Designing a nanobody against a DAPG hydrolase PhiG domain-containing protein

The target is a DAPG hydrolase PhiG domain-containing protein from a Gammaproteobacteria bacterium.

Target sequence: MDLSKYKTPLSPLSASVTSSLSKEVVLMEFNDPSHSDEIVKLDILDGVYKDKKNSYFVKCTTLMQEVRPLMIDWWFAWHLPDSERYQLWHPLDHISSKLTQDRSNLNNDKERYIGINSYVEEYIGKKYSKLCISFLDPKEFGLGALDINTSTAICARVTDMETGVKIANLLHYVENNDIGSKMQSYFWLGNNLEHDNKLINSFLTYFSKIHFLKGLFINNKLAKDLLRHCYEEMNHLASFLPELYKDIGTSSNLDKSL

Starting nanobody, numbered sequentially along the chain: DVQLVESGGGLVQPGGSLRLSCAASGDLLSLPVVGWYRQAPGKQRELVATIDLLGSTDYADSVKGRFTISRDNAKNTVYLQMNSLRPEDTAVYYCNAIRASRRRLFYDYWGQGTLVTVSS

Folding the sequences together gives this model.
Amino acid sequence: MDLSKYKTPLSPLSASVTSSLSKEVVLMEFNDPSHSDEIVKLDILDGVYKDKKNSYFVKCTTLMQEVRPLMIDWWFAWHLPDSERYQLWHPLDHISSKLTQDRSNLNNDKERYIGINSYVEEYIGKKYSKLCISFLDPKEFGLGALDINTSTAICARVTDMETGVKIANLLHYVENNDIGSKMQSYFWLGNNLEHDNKLINSFLTYFSKIHFLKGLFINNKLAKDLLRHCYEEMNHLASFLPELYKDIGTSSNLDKSL
Amino acid sequence: DVQLVESGGGLVQPGGSLRLSCAASGDLLSLPVVGWYRQAPGKQRELVATIDLLGSTDYADSVKGRFTISRDNAKNTVYLQMNSLRPEDTAVYYCNAIRASRRRLFYDYWGQGTLVTVSS
């Protein structure tokens, strides 16, 4: 399949987005991802927030003309196994995306990505990272059933592959509106550092009490770079997703029966 | 870089006691978390006890009340006092330590292990 017509330069950011990126980090306590059902109802301004434990919360809103929530579900089902598709999303920062589990035989878009581990390489600012993104059922974020015609939620846990430490959670909450959709993206950085090895968990508990050491890895610069990355990738996705979905998305899931 | 040497293992009867030592080649203050693992034949390695620089400790349920972990920073040594030993405590005991790192968050180090046999 030739994707060259969708390989466009990164969309420029508007003045309102640029203004949001220049805001100072706000000191504020915030709920963890398990309370996302309450969080999505709050009128949280875009920006970077930091709690007393030097954990970060990042809020990013994207207005996506002509994008329906089901197109977002399709995007995650379709792009995850393929590095070229991942690179469409952010031409500068996205390097590779690979799966270890093939779910291409499933017809339901949500079933093709929920419960999947995606292994990605990307930049956030100048920081190169190898990450595992584990897509989770929205119920784990405290979200109830969503009406597939009006909303969706992309929920994930992020693991740093160098250390095996679970470093972040993310939510993209998408609701339709009169122009397309509104995406509210939420990121929790360092809120619950975790590792499968119990001794390493003891270290992470100790480490999190030492704010200086935590700040070497999770800090204002990383959180601000993440906010910019999210604005860039989601505005860029919106610029091509309606045409991509029309050209490819409406028939791709039905071909498996043939 | 950091070497961990266990000692104090041996043969002991049920109900007996042993004290394991883990001597670190470097400054123990550079090792914010130290723990003991054990591995019985044919079984997966399991965490037995942990201690951090703040003196906070944690134990596996199977050893609570019988085992005590402690650290002596002046001697660069971590101890595991094992009392009321049972045959199921028979295993190779490994010292494991975590060093903080500015570049990759942490490094972990393992000793070679010391054998504890609880048998009549």

All structures and outcomes here are a model's predictions, plausible but untested by experiment.

What does S101N do in the binder's CDR3? The mutant underperforms the starting design in silico. Ser101 only grazes the target's Phe217, yet with the larger asparagine the model finds no reliable binding pose. So faint a contact does not explain the loss.

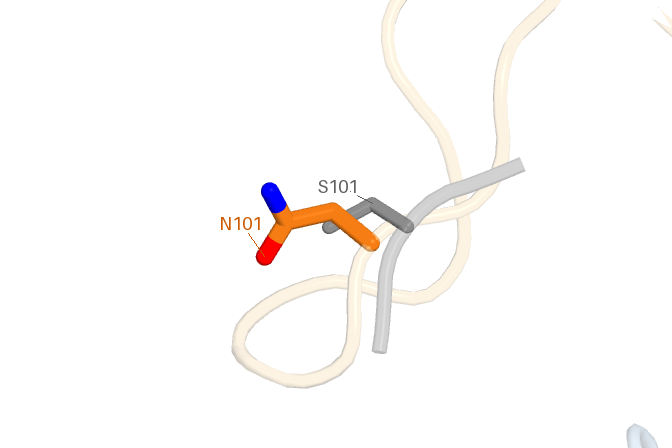
S101N, old side chain in gray and new in orange, with no target residue (blue in these close-ups) near enough to draw. Each close-up shows one of several predicted models, with close polar atoms joined by dashes; the text counts only contacts that most of the models share.

Does the binder need a side chain at CDR3 position 96, which N96G removes? In silico, this mutant underperforms the start. Asn96 rests against the target's Leu199, and the glycine version cannot be placed with confidence. Glycine may both leave a gap and loosen the base of the loop.

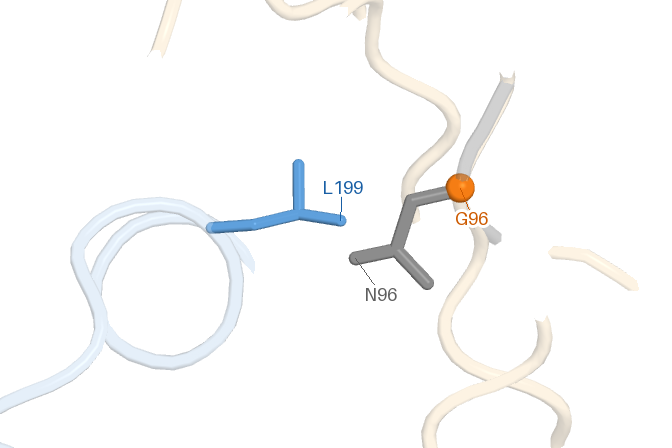
N96G laid onto the earlier pose, with the target's Leu199.

What about P32Y in CDR1 together with T50V in CDR2? The pair underperforms in silico. The binder's Pro32 lies against the target's Phe203 and Tyr206, and its Thr50 against Leu199. The mutant has no dependable pose, and either edit could be responsible.

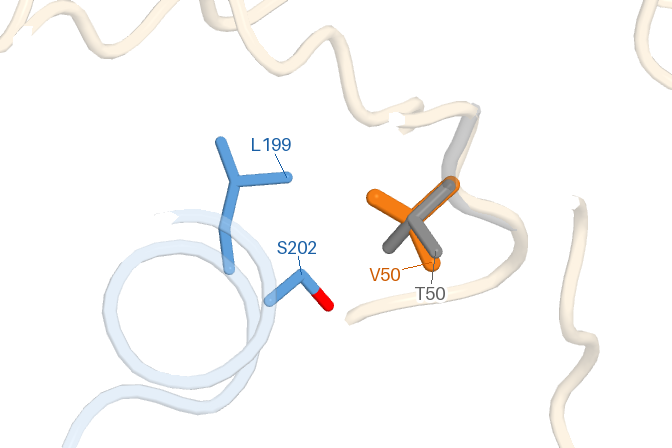
T50V laid onto the earlier pose, with the target's Leu199 and Ser202.

What happens when A100F puts an aromatic ring in CDR3? The mutant outperforms the start in silico by a wide margin and becomes the running best. Ala100 touches the target's Phe203, whereas Phe100 reaches Phe207 and Phe217. The binder's Leu105 also gains contact with the target's Phe203, while its Leu53 leaves Tyr206. The ring probably fills space among the target's helical phenylalanines, burying oily surface that a methyl group cannot reach.

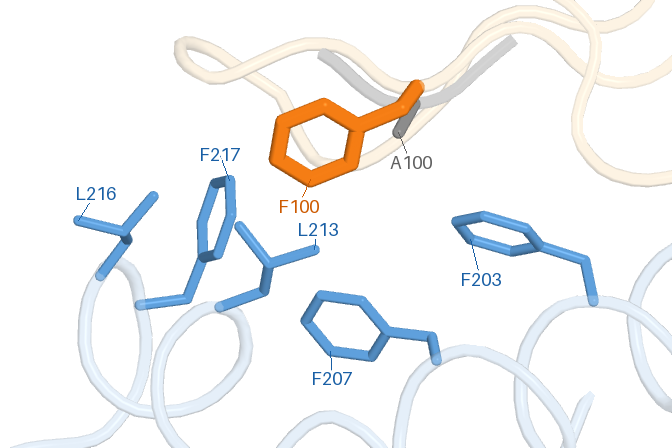
A100F with the target's Phe203, Phe207, Leu213, Leu216 and Phe217.

With Phe100 carried forward, how does R104N fare in CDR3? It badly underperforms the running best in silico. The binder's Arg104 leans on the target's loop residue Glu162 and hydrogen-bonds to its backbone. With asparagine, no convincing pose emerges. That acidic spot plausibly calls for arginine's reach and positive charge.

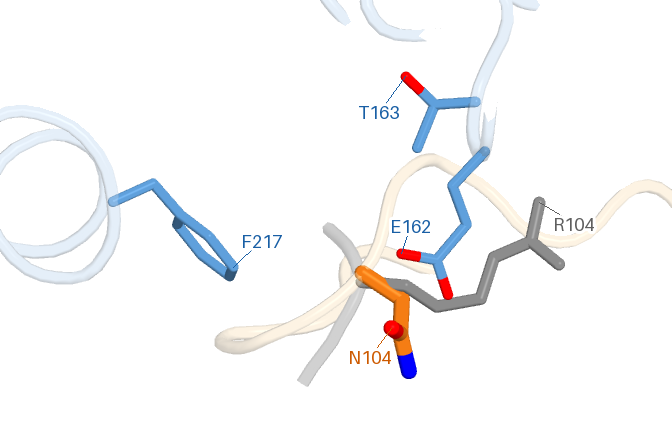
R104N laid onto the earlier pose, with the target's Glu162, Thr163 and Phe217.

And S101N again, now beside Phe100? The mutant underperforms in silico, this time by a lot. As before, the binder's Ser101 just brushes the target's Phe217, and asparagine leaves the pose uncertain. Serine may matter to the loop's own shape, but the contacts cannot tell us.

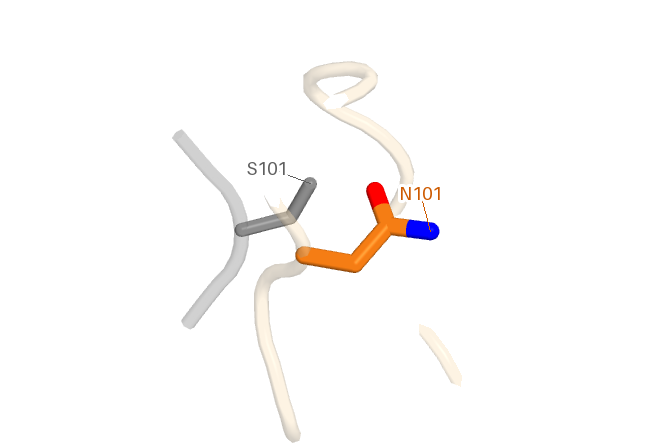
S101N in the Phe100 design, with no target residue near enough to draw.

How does CDR1 respond to V33H? In silico, the mutant heavily underperforms the running best. The binder's Val33 nestles against the target's Leu199, Ser202 and Phe203, and the histidine version has no trustworthy pose. A compact nonpolar side chain seems to suit this helix face better than a bigger, more polar ring.

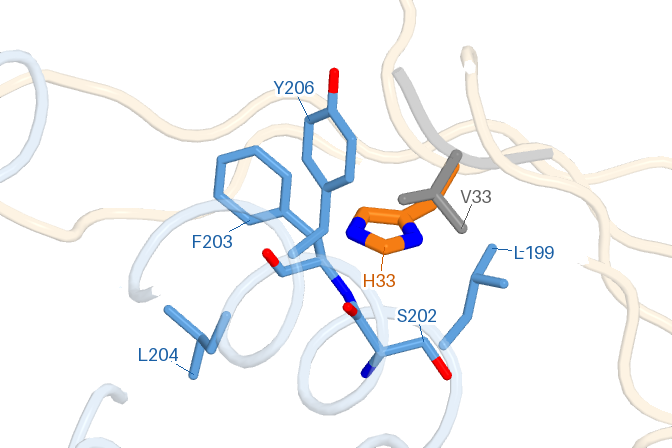
V33H laid onto the earlier pose, with the target's Leu199, Ser202, Phe203, Leu204 and Tyr206.

What comes of R102P and Y107D, both in CDR3? The mutant matches the running best in silico and is not kept. Arg102 skims the target's Leu216 and Phe217, Pro102 skims only Phe217, and neither residue at binder position 107 holds a lasting contact. Both positions appear peripheral. The binder's Arg104 also loses its hydrogen bond to the target's Glu162 backbone, so that bond alone seems dispensable.

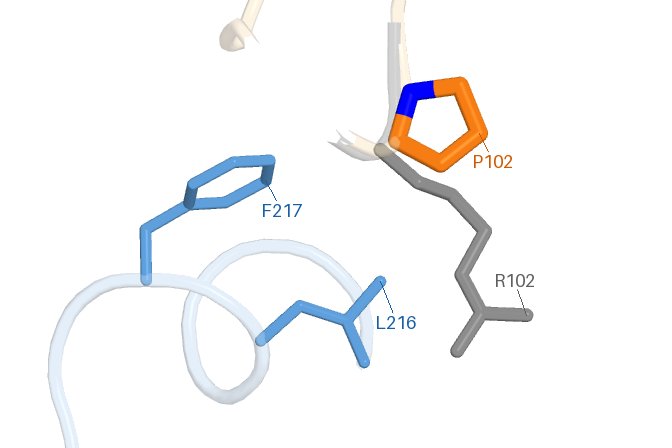
R102P with the target's Leu216 and Phe217.

Now take N96T with A97P, at the base of CDR3: what follows? The pair underperforms sharply in silico. The binder's Asn96 lies on the target's Leu199 and its Ala97 grazes the same residue, while the mutant yields no reliable pose. Proline removes a backbone hydrogen-bond donor and could distort the strand entering the loop, though threonine may share the blame.

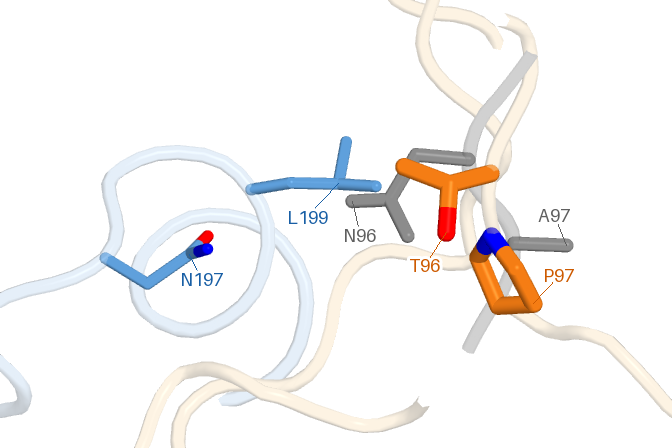
N96T and A97P laid onto the earlier pose, with the target's Asn197 and Leu199.

What if R102I makes position 102 hydrophobic? The mutant performs about level with the running best in silico and is set aside. Isoleucine brushes the target's Phe217, where arginine brushes both that residue and Leu216. A nonpolar side chain presumably earns little when so little of it meets the target.

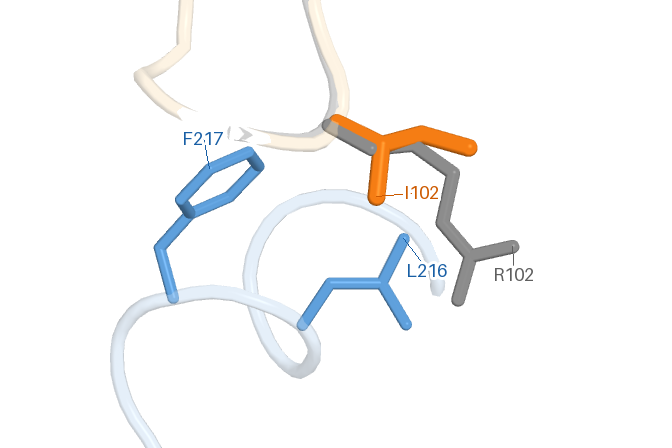
R102I with the target's Leu216 and Phe217.

How do T50V and L54I work together in CDR2? They underperform the running best in silico. Val50 keeps threonine's contact with the target's Leu199, but Ile54 loses leucine's contact with Tyr206, which the binder's Leu53 picks up. Branching nearer the backbone may fit poorly at position 54, or the hydroxyl of Thr50 may matter; this mutant cannot separate the two.

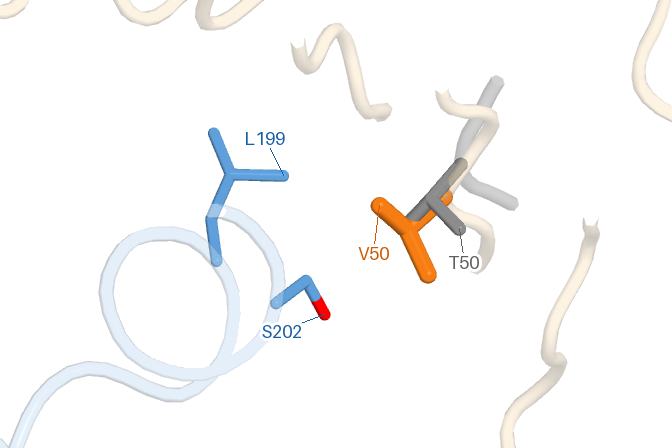
T50V with the target's Leu199 and Ser202.

What does P32W in CDR1 do when paired with R102P in CDR3? The mutant strongly outperforms the running best in silico and replaces it, so both edits go forward. Where Pro32 meets the target's Phe203 and Tyr206, Trp32 spreads across Phe203, Phe207, Ile210 and Leu213. Pro102, like arginine, only skims the target's Leu216 and Phe217. Elsewhere, the binder's Ile98 gains the target's Ile200, and its Arg104 stops packing against Glu162.

Tryptophan's broad ring covering more hydrophobic surface is a plausible explanation, but neither edit is tested alone, so the gain belongs to the pair. Notice that the earlier mutant with Tyr32 and Val50 is a poor guide to whether a large ring fits here.

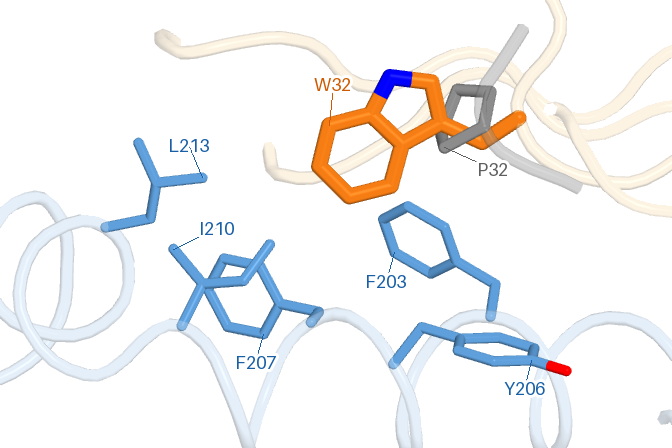
P32W with the target's Phe203, Tyr206, Phe207, Ile210 and Leu213.

What is the effect of S56G in CDR2 plus R103V in CDR3? In silico, the mutant is on a par with the running best, which stays. Binder position 56 has no stable contact before or after, and Val103 grazes the target's Phe217 just as Arg103 does. Both seem too far from the interface's core to matter much.

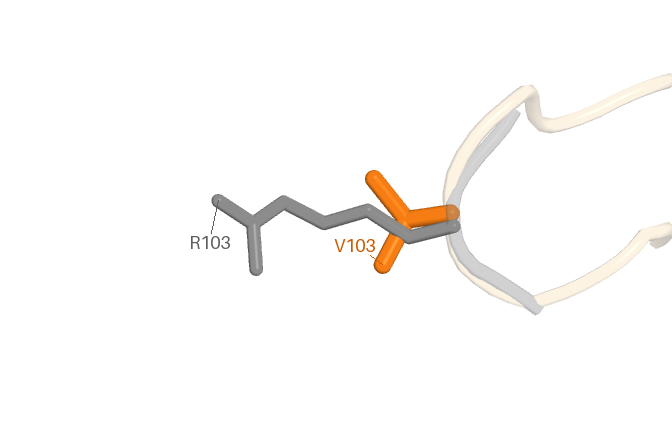
R103V, with no target residue near enough to draw.

What about V33Y, next door to Trp32? The mutant underperforms in silico by a wide margin. Tyr33 keeps valine's contacts with the target's Leu199 and Phe203 and adds Ser202 and Tyr206, and the binder's Arg104 settles back against the target's Glu162. However, the binder's Trp32 loses the target's Phe207. As with histidine, the ring may be too bulky here, disturbing its neighbor's fit. Extra contacts need not make a better design.

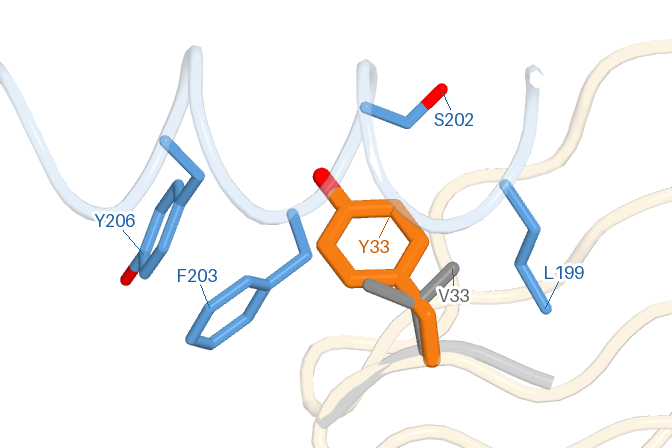
V33Y with the target's Leu199, Ser202, Phe203 and Tyr206.

How is A97Y received in CDR3? It greatly underperforms the running best in silico. Alanine and tyrosine alike only brush the target's Leu199, so the contacts offer no explanation. The large ring might crowd the nanobody's own structure.

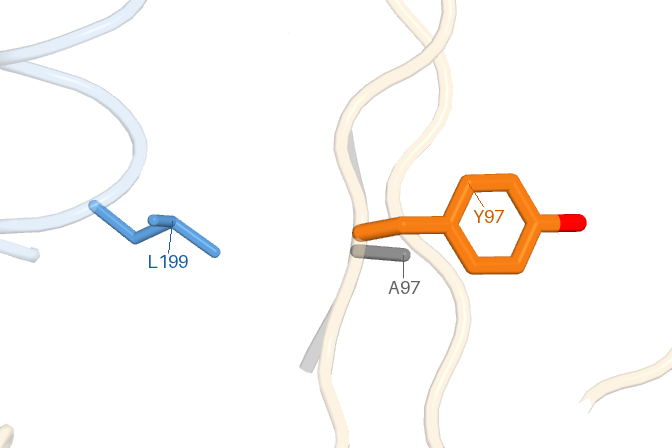
A97Y with the target's Leu199.

What happens when R104Y and F106R exchange charged and aromatic character within CDR3? The mutant underperforms severely in silico. In the running best, Arg104 forms a salt bridge with the target's Glu162, and Phe106 sits among the target's Thr163, Val165, Ile200 and Phe203. The mutant has no credible pose. Removing the ion pair and putting a charge into a largely nonpolar site could each be costly.

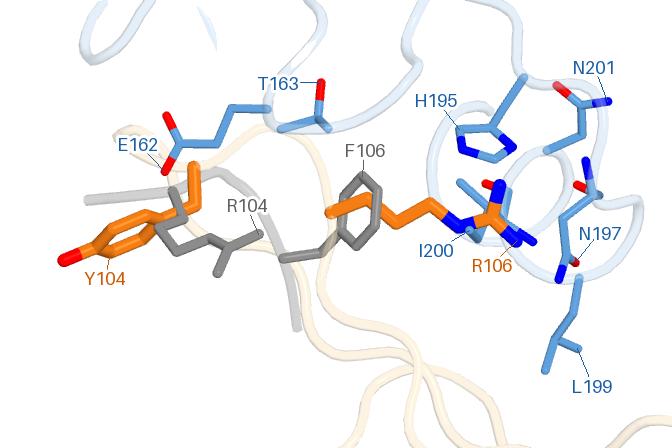
R104Y and F106R laid onto the earlier pose, with the target's Glu162, Thr163, His195, Asn197, Leu199, Ile200 and Asn201.

The best design overall carries P32W, A100F and R102P. It far outperforms the start in silico, and its interface is predicted with confidence.

Final sequence: DVQLVESGGGLVQPGGSLRLSCAASGDLLSLWVVGWYRQAPGKQRELVATIDLLGSTDYADSVKGRFTISRDNAKNTVYLQMNSLRPEDTAVYYCNAIRFSPRRLFYDYWGQGTLVTVSS

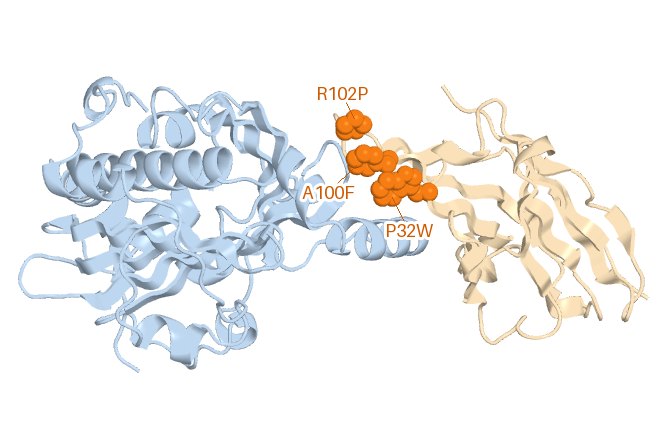
The final complex, target in pale blue and binder in pale orange, with side chains that differ from the start as orange spheres.

So what does this target want from a binder? Above all, the predictions favor broad hydrophobic cover of its helical patch around Phe203, Phe207, Leu213 and Phe217. The binder supplies it with the rings of Trp32 and Phe100, helped by Leu105, while Phe106 and Ile98 extend it toward the target's Ile200.

Around the target's Leu199, the predictions favor keeping the existing fit: compact Val33, Thr50 and Asn96, with Ile98 and the framework residues Leu47 and Tyr37. The binder's Tyr37 also hydrogen-bonds to the target's Asn197 and the backbone of Leu199. At binder position 104, they favor a long, positive side chain facing the target's Glu162.

They disfavor histidine or tyrosine at binder position 33, glycine at 96, tyrosine at 97 and asparagine at 101 or 104. The pairs tried at 96 and 97, at 50 and 54, and at 104 and 106 are also best avoided, as is P32Y with T50V. Binder positions 56, 102, 103 and 107 appear tolerant, but Ala97 and Ser101 are a reminder that a residue with little target contact is not always free to change.